Researcher: The target is a sigma factor-like helix-turn-helix DNA-binding protein from Flavobacteriaceae.
Target sequence: MKTYSYDVPQDIFIRYQKAFEQVLDARHYEILRLRVEDGLGFSEIAKLYGLSTEYIRQCAELTFETLEQTGYVGKRVISK
Starting antibody, VH and VL: VH: EVQLVESGGGLVQPKGSLKLSCAASGFTFSSYIMNWVRQAPGKGLEWVARIFKKPHNYVTYYADSVKDRFTISRDDSQSMLYLQMNNLKTEDTAMYYCVRNDGRYWGQGTSVTVSS VL: DIQMTQSPASLSASVGETVTITCRASGNIGSYLAWFQQKQGKSPQLLVYNANILADGVPSRFSGSGSGTQYSLKINSLQPEDFGSYYCQHHKGLTRTFGGGTKLEIK

This is the structural model for those sequences.
């Protein structure tokens, strides 16, 4: 069974950061930034916002899918 | 030009209080998480405190060595960062730096001496 | 909290030499590691972030490497302005921790 990484690589984020800020919802962009720049997990980010961990995870997945559809990222296998 | 300028340091007795300020300019202060970092004379760097932004409800985090004695705060309308230090100890003697969260900009520091 | 163990504590080298400073984290920090330079009497300056990305204006003779718990800063062909103190810092999570520092002195 394969699993995939939905993480945006740090070098991709740095390269396109201004574009991402313009095309993503403001909350989704900030969640992405926190994950990439501060290495925060979903539960840590959820505590910052007072929201559920699952909601934050869903925001991150939607962000990745948006960036994948526009060609900035692709899914990466992390295990079989 | 990005600048961070600390002030408010000085000589204070043990168990005393002091409030440090950091004036920020040359960037949108409200868009950045901010930190305090200190350095005791002849020693290394120690992270002290961190304050998040308005969308994060200004949540704060502290090093264990200062927890419950220090309070970090910010005033985004004046582009100011603060550190309220209570119940000061001699081991709090240090140069205190205001630091933007990405580590790219540091102030010149303000000196705090806690001595009888 | 993740502790950072930096070595060596001090290092003597001549201009033109290549030196390596190491930093070990007590837990996996996922390449969320920065290096700072501090010259005597001055504020620290960022050299490297995310383990291997040079900050703007940093000469290419500096390079960072590592992953997981082991990280290094390499300085090729030392220049007179490179002498001073160097600190690693993890930047993973809600809090931060610096290494103990390395003083780089002219031989």
């Amino acid at each position: 069974m394969k699993t995939y990484s939905y993480d945006v690589p740090q070098d991709i984020f740095i390269r396109y950061q201004k574009a991402f800020e313009q095309v993503l919802d403001a909350r989704h962009y900030e969640i992405l930034r926190l994950r990439v720049e501060d290495g925060l997990g979903f539960s840590e980010i959820a505590k910052l916002y007072g929201l559920s961990t699952e909601y934050i995870r869903q925001c991150a997945e939607l962000t990745f899918e948006t960036l994948e559809q526009t060609g900035y990222v692709g899914k990466r296998v992390i295990s079989k | 030009e990005v600048q961070l300028v600390e002030s408010g340091g000085g000589l204070v007795q043990p168990k005393g209080s002091l409030k440090l300020s950091c004036a920020a300019s040359g960037f949108t202060f409200s868009s950045y998480i901010m930190n305090w970092v200190r350095q005791a004379p002849g020693k290394g760097l120690e992270w002290v405190a961190r304050i998040f932004k308005k969308p994060h409800n200004y949540v704060t985090y502290y090093a264990d060595s200062v927890k419950d004695r220090f309070t970090i705060s910010r005033d985004d309308s004046q582009s100011m960062l603060y550190l309220q230090m209570n119940n000061l100890k001699t081991e709090d003697t240090a140069m205190y730096y205001c630091v933007r969260n990405d580590g790219r900009y540091w102030g010149q520091g303000t000196s705090v001496t806690v001595s009888s | 909290d993740i502790q950072m163990t930096q070595s060596p504590a001090s290092l003597s080298a001549s201009v033109g030499e290549t030196v390596t400073i190491t930093c070990r984290a007590s837990g996996n920090i996922g390449s969320y590691l920065a290096w700072f330079q501090q010259k005597q009497g001055k504020s620290p300056q960022l050299l490297v972030y995310n383990a291997n990305i040079l900050a703007d204006g940093v000469p290419s003779r500096f390079s960072g490497s590592g992953s997981g718990t082991q990280y290094s800063l390499k300085i090729n062909s030392l220049q007179p302005e490179d002498f001073g103190s160097y600190y690693c810092q993890h930047h993973k999570g809600l809090t931060r921790t610096f290494g103990g520092g390395t003083k780089l002195e002219i031989k």

Modeller: Nothing here is measured: the structures are modelled, and the effect of each sequence change is inferred from how a structure prediction model scores the interface.

Researcher: The starting antibody is the first working design. Take G93A in VL. Gly93 sits in CDR-L3, where its backbone hydrogen-bonds to the backbone of the target's Asp38. Up, down, or flat: predicted binding after G93A?

Modeller: Down, and by a large margin in the prediction. The model no longer places the complex with confidence, so there are no new contacts to read. Alanine adds only a methyl group, but that may be too much where the two backbones meet so closely. The working design keeps Gly93.

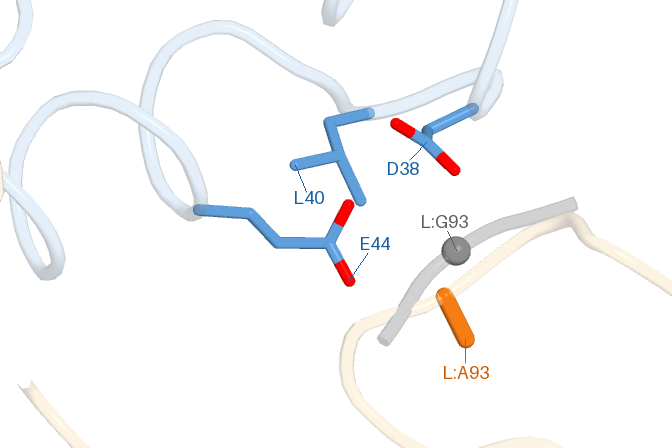
VL G93A near the target's Asp38, Leu40 and Glu44, with the old side chain in gray, the new one in orange and the target in blue. Only one of the repeated predictions is pictured each time, with dashes for its possible hydrogen bonds; the discussion ignores those that don't recur across predictions.

Researcher: Next, a pair: K53D in VH and S31T in VL. Lys53, in CDR-H2, forms a salt bridge with the target's Glu30 but also lies near the target's Arg33, a like charge. Ser31, in CDR-L1, has no steady contact with the target. Can I order this pair without worrying about losing binding?

Modeller: No, binding is predicted to drop sharply. Again the complex has no trustworthy placement. A plausible reason is charge: Asp53 would face Glu30, acid against acid, where lysine had an opposite partner. The two substitutions come together, though, so the loss can't be pinned on either. Neither is kept.

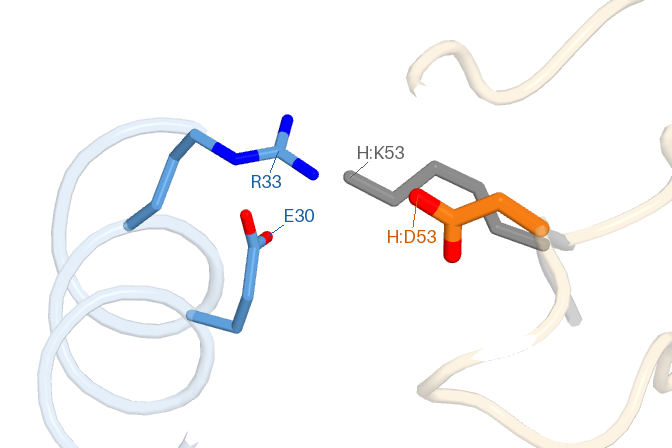
VH K53D beside the target's Glu30 and Arg33.

Researcher: Back in VL, Ile53 in CDR-L2 rests against the target's Ile14. Could I trouble you to assess whether I53V turns this binder into a better or a worse binder?

Modeller: Neither; it stays comparable in the prediction. Val53 loses the steady contact with Ile14, probably because it is shorter. Since the prediction hardly moves, isoleucine seems to contribute little here. The working design stays as it is, with Ile53.

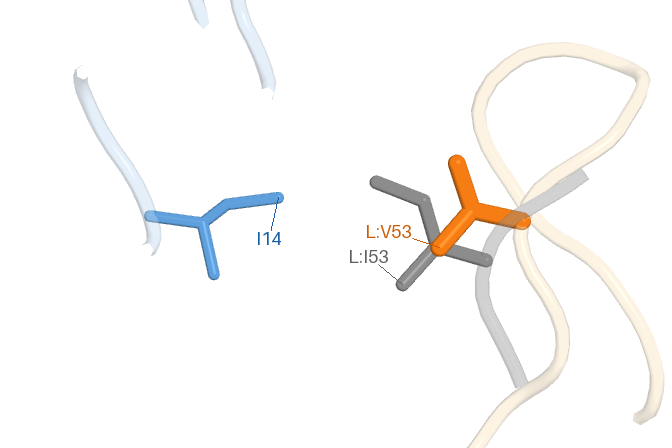
VL I53V beside the target's Ile14.

Researcher: Now F52I in VH with Y32L in VL. Phe52, in CDR-H2, packs against the target's Leu48. Tyr32, in CDR-L1, hydrogen-bonds to the target's Gln10 and to the backbone of its Arg35, and lies against its Val36, Asp38 and Gly39. Up, down, or flat: predicted binding after both?

Modeller: Down, far down, as predicted. No dependable pose remains. Both substitutions replace an aromatic ring with a smaller aliphatic side chain, and leucine also lacks tyrosine's hydroxyl, so lost contact is a reasonable guess. Which one matters more is unresolved. Phe52 and Tyr32 stay.

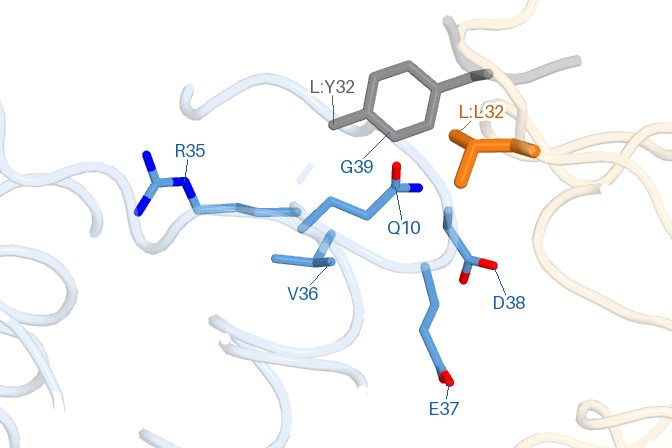
VL Y32L beside the target's Gln10, Arg35, Val36, Glu37, Asp38 and Gly39.

Researcher: What about His56 of VH, also in CDR-H2? It packs on the target's Glu30, Leu34, Leu48 and Tyr49. Can I order H56T without worrying about losing binding?

Modeller: Yes, binding is predicted to hold steady. Thr56 keeps only Leu48 and Tyr49, as expected of a smaller side chain. Elsewhere the contacts trade: VH Asn57 gains hydrogen bonds to the backbone of Leu48 and Tyr49, while VH Asn101 loses its hydrogen bond to Asp38. The gains may offset the losses. The substitution isn't carried forward.

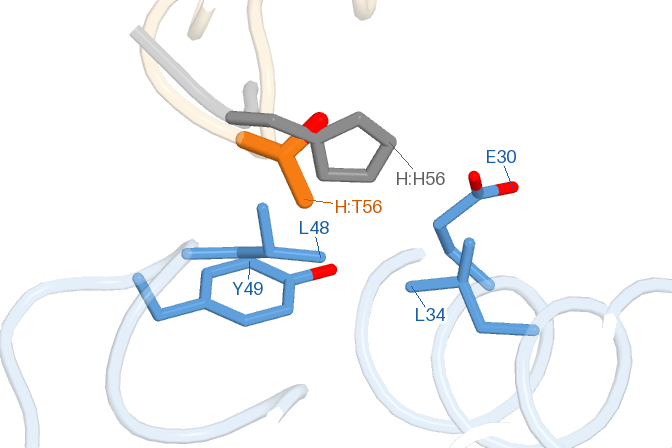
VH H56T beside the target's Glu30, Leu34, Leu48 and Tyr49.

Researcher: One position earlier, Pro55 of VH makes only a glancing contact with the target's Tyr49. Could I trouble you to assess whether P55M turns this binder into a better or a worse binder?

Modeller: A better binder, by prediction. Met55 now lies against the target's Glu30, and VH Asn57 gains a hydrogen bond to the backbone of Leu48. Methionine's longer, flexible side chain probably reaches surface that proline can't. P55M enters the working design.

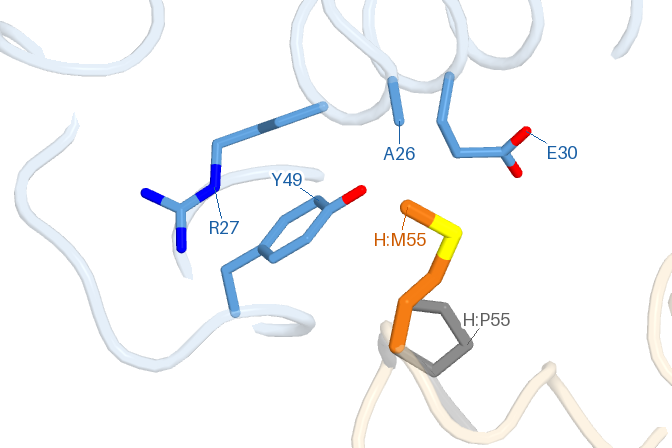
VH P55M beside the target's Ala26, Arg27, Glu30 and Tyr49.

Researcher: With Met55 in place, consider R50K in VH and G93Y in VL. Arg50, in CDR-H2, forms a salt bridge with the target's Asp38, and Gly93 still makes its backbone-to-backbone hydrogen bond to that same residue. Up, down, or flat: predicted binding after the pair?

Modeller: Down, by a wide margin in the prediction, with no reliable placement of the complex. Lysine keeps the positive charge, whereas tyrosine puts a bulky ring where even alanine is predicted to be costly, so crowding at position 93 is the likelier cause. The pair doesn't isolate it. Both old residues stay.

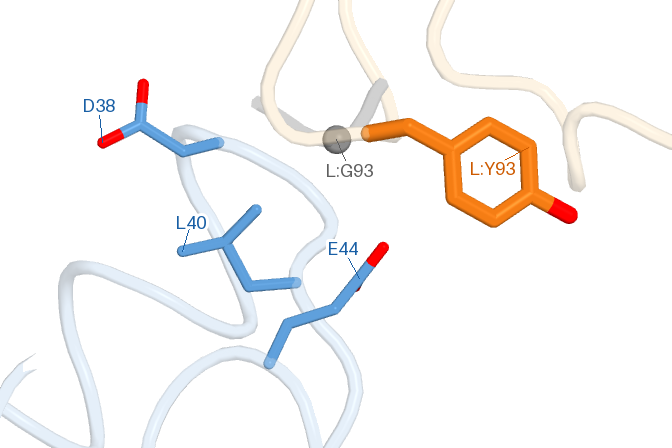
VL G93Y beside the target's Asp38, Leu40 and Glu44.

Researcher: Two in VL: I53Y and H91R. Ile53 now only grazes the target's Ile14. His91, in CDR-L3, hydrogen-bonds to the backbone of the target's Glu37. Can I order these without worrying about losing binding?

Modeller: Yes, binding is predicted to improve. Tyr53 packs on the target's Asp11 and Ile14, a reach that its larger aromatic side chain plausibly explains. Arg91 gives up the hydrogen bond and makes only light contact with Glu37, Asp38 and Gly39. Nearby, VL Asn50 gains a hydrogen bond to Gln10, as does the backbone of VL Gly30. The credit can't yet be divided. Both substitutions join Met55 in the working design.

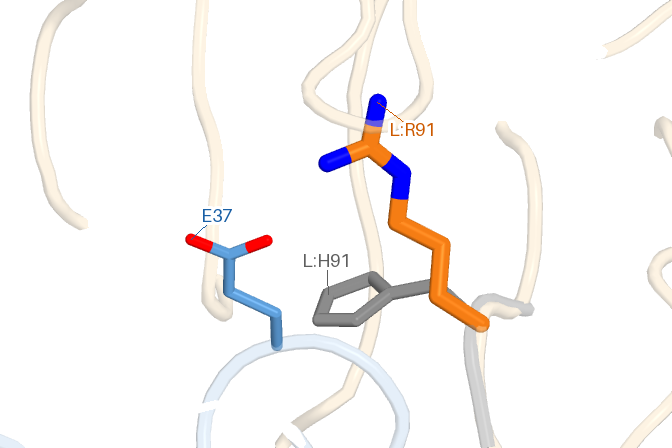
VL H91R beside the target's Glu37.

Researcher: In VH, Y32G and F52W together. Tyr32, in CDR-H1, just brushes the target's Arg33, and Phe52 packs on the target's Leu48. Could I trouble you to assess whether this pair turns the binder into a better or a worse binder?

Modeller: A much worse binder, according to the prediction. Gly32 has no steady contact, while Trp52 still packs on Leu48. Elsewhere, VH His56 loses Leu34 and VL Asn50 loses its hydrogen bond to the backbone of Val36. Those shifts look too small to explain so large a fall, and the pair leaves the cause open. Neither is adopted.

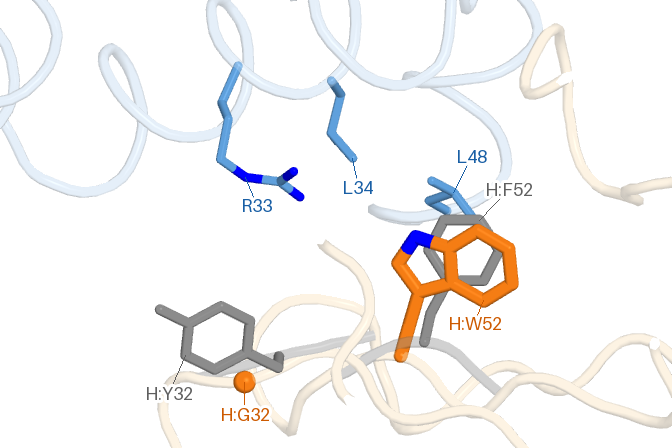
VH F52W and Y32G beside the target's Arg33, Leu34 and Leu48.

Researcher: Asn101 of VH, in CDR-H3, hydrogen-bonds to the target's Asp38. Up, down, or flat: predicted binding after N101Y?

Modeller: Down, and the predicted loss is large. Tyr101 packs on the target's Arg33 and hydrogen-bonds to its Glu37, but the bond to Asp38 is gone. VH Asn57 and VL Asn50 also lose hydrogen bonds, to the backbone of Leu48 and to Gln10. The larger ring probably disturbs its surroundings more than its new contacts repay. Asn101 remains.

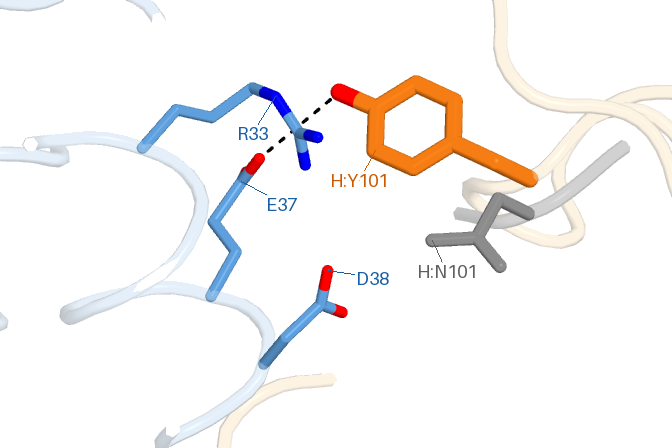
VH N101Y beside the target's Arg33, Glu37 and Asp38.

Researcher: Return to His56 of VH. In the present working design it hydrogen-bonds to the target's Glu30 and Tyr49 and packs on those two plus Leu34 and Leu48. Can I order H56I without worrying about losing binding?

Modeller: No, binding is predicted to drop. Ile56 still packs on all four target residues, but both hydrogen bonds vanish, since an aliphatic side chain can't form them. That is the likeliest reason, although VL Gly30 and Tyr32 also lose hydrogen bonds to Gln10. His56 stays.

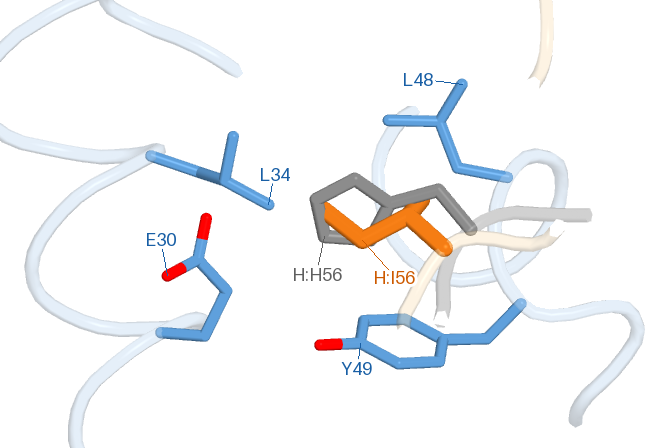
VH H56I beside the target's Glu30, Leu34, Leu48 and Tyr49.

Researcher: Ser31 in CDR-L1 of VL, which lightly touches the target's Gln10: could I trouble you to assess whether S31A turns this binder into a better or a worse binder?

Modeller: Neither; the prediction has it staying comparable. Ala31 makes no steady contact, and the backbone hydrogen bond from VL Gly30 to Gln10 disappears. The serine hydroxyl seems to do little for the interface. The working design retains Ser31.

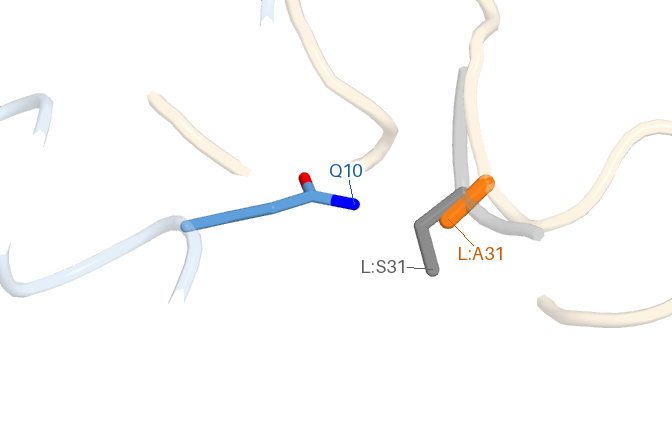
VL S31A beside the target's Gln10.

Researcher: Next, Y53A with L94Y, both in VL. Tyr53 packs on the target's Asp11 and Ile14. Leu94, in CDR-L3, packs on the target's Leu40 and Glu44. Up, down, or flat: predicted binding after both?

Modeller: Flat, by prediction. Ala53 loses its steady contacts. Tyr94 keeps Leu40 and Glu44, adds Leu48, and hydrogen-bonds to the backbone of Glu44. A gain at 94 may be covering a loss at 53, but the pair can't prove it. Neither is carried forward.

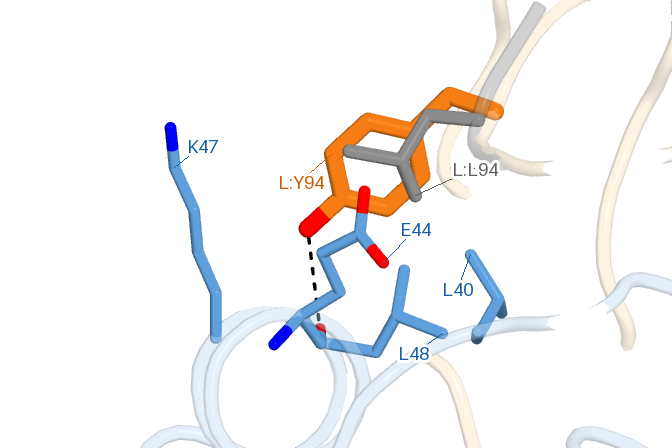
VL L94Y beside the target's Leu40, Glu44, Lys47 and Leu48.

Researcher: Then Y53I with R91Q in VL. Tyr53 has the contacts just described, and Arg91 only skims the target's Glu37, Asp38 and Gly39. Can I order them without worrying about losing binding?

Modeller: No, binding is predicted to fall. Ile53 keeps Ile14 but loses Asp11, and Gln91 still only skims Glu37 and Asp38. VL Asn50 also loses its hydrogen bond to the backbone of Val36. The smaller side chain at 53 is a fair suspect, though glutamine's loss of positive charge near two acids could contribute. Tyr53 and Arg91 stay.

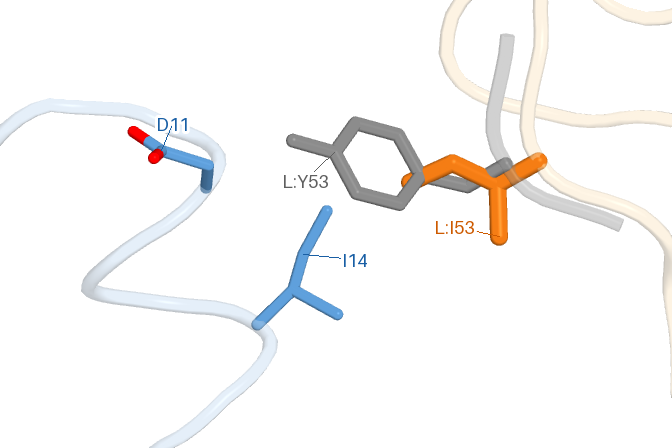
VL Y53I beside the target's Asp11 and Ile14.

Researcher: Try Y32L in VL again, this time alone. Tyr32 hydrogen-bonds to the target's Gln10 and to the backbone of its Arg35, and packs on Gln10, Val36 and Gly39. Could I trouble you to assess whether it turns this binder into a better or a worse binder?

Modeller: Neither; predicted binding is about the same. Leu32 packs on Glu37 and Asp38 instead, while several hydrogen bonds go, including VH Asn101 to Asp38 and both from VL Asn50. The contacts alone don't explain why that costs so little. It does suggest that Y32L need not be what sinks the earlier pair with F52I, though the working design has changed since. Tyr32 is kept.

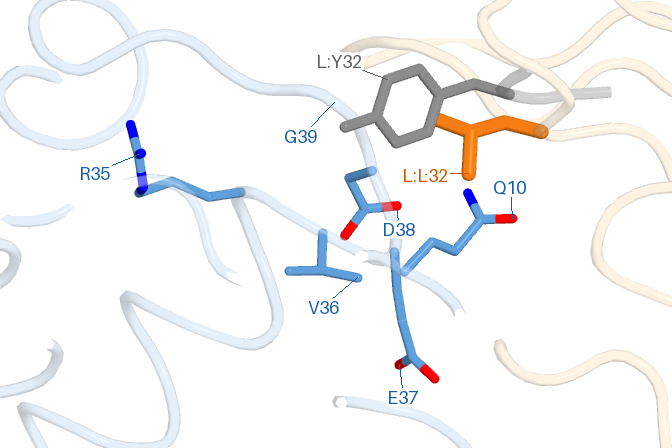
VL Y32L beside the target's Gln10, Arg35, Val36, Glu37, Asp38 and Gly39.

Researcher: S31H and Y49I, both in VL. Ser31 touches the target's Gln10 lightly, and Tyr49, a framework residue, packs on the target's Ile14. Up, down, or flat: predicted binding after the two?

Modeller: Down, in the prediction. His31 finds no steady contact, and Ile49 barely reaches Ile14. Hydrogen bonds from VH His56 to Glu30, VH Asn57 to the backbone of Leu48, and VL Asn50 to Gln10 are lost too. Losing the tyrosine ring at 49 may matter, but the substitutions aren't separated. Neither is adopted.

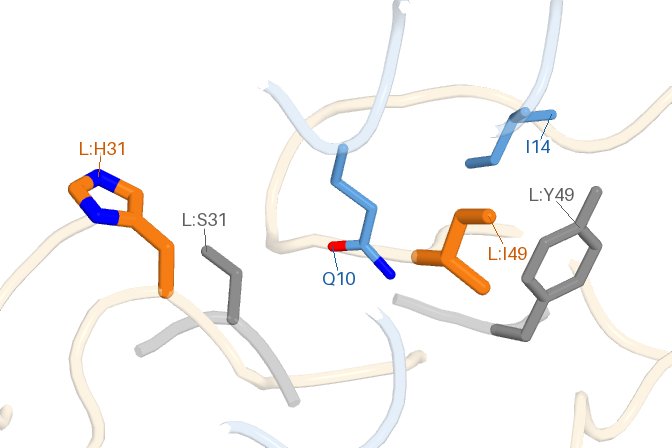
VL Y49I and S31H beside the target's Gln10 and Ile14.

Researcher: Now Y53G alone in VL, which removes the side chain packed on the target's Asp11 and Ile14. Can I order it without worrying about losing binding?

Modeller: No, predicted binding drops. Gly53 makes no steady contact, VL Gly30 and Tyr32 lose their hydrogen bonds to Gln10, and VL Asn50 no longer packs on Ile14. With nothing else changed, this supports a useful role for the tyrosine side chain, probably through its packing surface. Tyr53 stays.

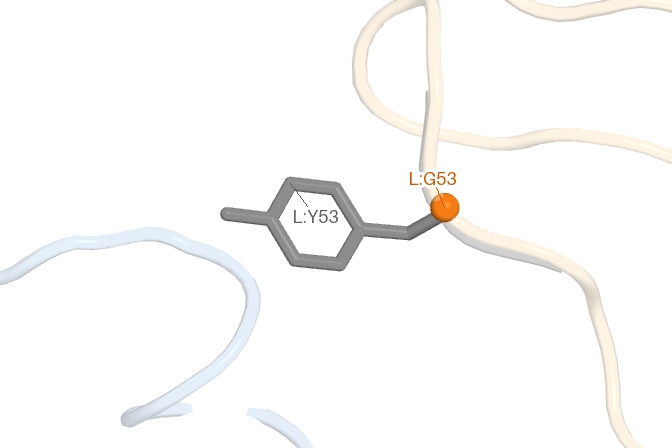
VL Y53G, with the old binder laid onto the new pose; no target residue is close enough to be drawn.

Researcher: K53L and H56Q in VH. Lys53 has its salt bridge with the target's Glu30 and its like-charged neighbor, the target's Arg33. His56 hydrogen-bonds to Glu30 and Tyr49 and packs on both, as well as on Leu34 and Leu48. Could I trouble you to assess whether this pair turns the binder into a better or a worse binder?

Modeller: A better binder, as predicted. Leu53 packs on Glu30 without the salt bridge, and Gln56 keeps the hydrogen bond and packing with Tyr49 alone. VH Phe52 now also reaches Leu34, and the backbone of VH Ser31 hydrogen-bonds to Arg33. Removing a positive charge beside Arg33 may help, but the credit belongs to the pair. Both enter the working design.

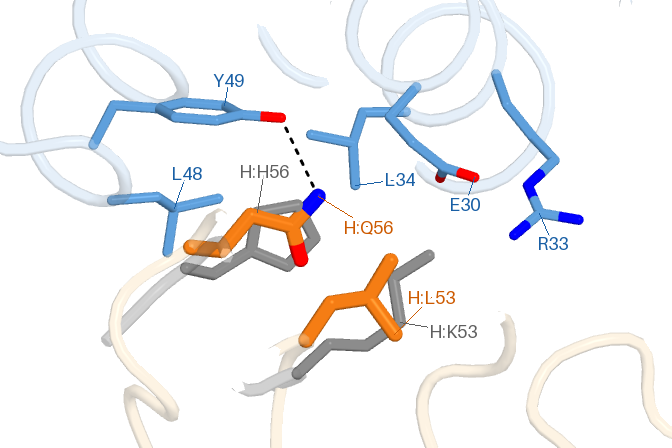
VH H56Q and K53L beside the target's Glu30, Arg33, Leu34, Leu48 and Tyr49.

Researcher: Which design is the overall best, and what does it carry?

Modeller: This latest working design, predicted to bind far better than the starting antibody. It carries K53L, P55M and H56Q in VH, and I53Y and H91R in VL.
Final design: VH: EVQLVESGGGLVQPKGSLKLSCAASGFTFSSYIMNWVRQAPGKGLEWVARIFLKMQNYVTYYADSVKDRFTISRDDSQSMLYLQMNNLKTEDTAMYYCVRNDGRYWGQGTSVTVSS VL: DIQMTQSPASLSASVGETVTITCRASGNIGSYLAWFQQKQGKSPQLLVYNANYLADGVPSRFSGSGSGTQYSLKINSLQPEDFGSYYCQHRKGLTRTFGGGTKLEIK

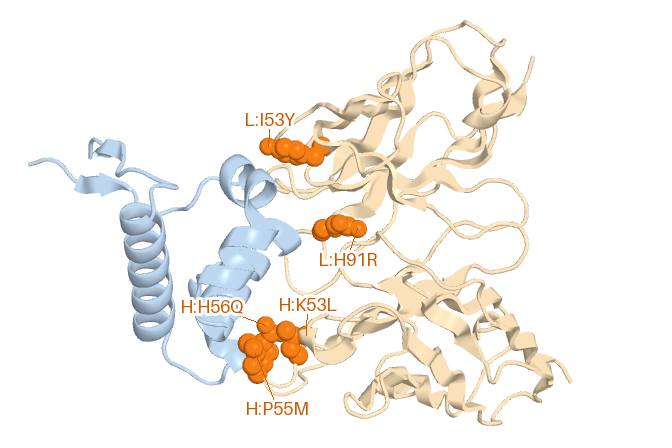
The whole final complex, target in pale blue and binder in pale orange, with the side chains that differ from the start as orange spheres.

Researcher: So what does this target want from a binder?

Modeller: The predictions favor three things. First, respect the target's Asp38. VL Gly93 should stay glycine, since alanine alone is predicted to be very costly there. VH Asn101 should stay small and polar rather than become tyrosine. VH Arg50 and VL Arg96 supply positive charge to Asp38, though Arg50 is tested only in a pair and Arg96 not at all.

Second, cover the target's Glu30, Leu34, Leu48 and Tyr49 with CDR-H2. Methionine suits position 55. Phe52 is worth keeping, as both pairs that change it fare badly, though neither proves the point. At 56, a side chain able to hydrogen-bond looks safer than isoleucine. At 53, leucine does well alongside Gln56, and an acid facing Glu30 is a risk.

Third, give the target's Asp11 and Ile14 a broad partner. Tyrosine at VL 53 is favored over glycine, while alanine is tolerated when paired with L94Y. VL Tyr49 probably helps on the same patch. VL Ser31 and Tyr32 appear more forgiving: S31A and, in the later working design, Y32L leave the prediction about level.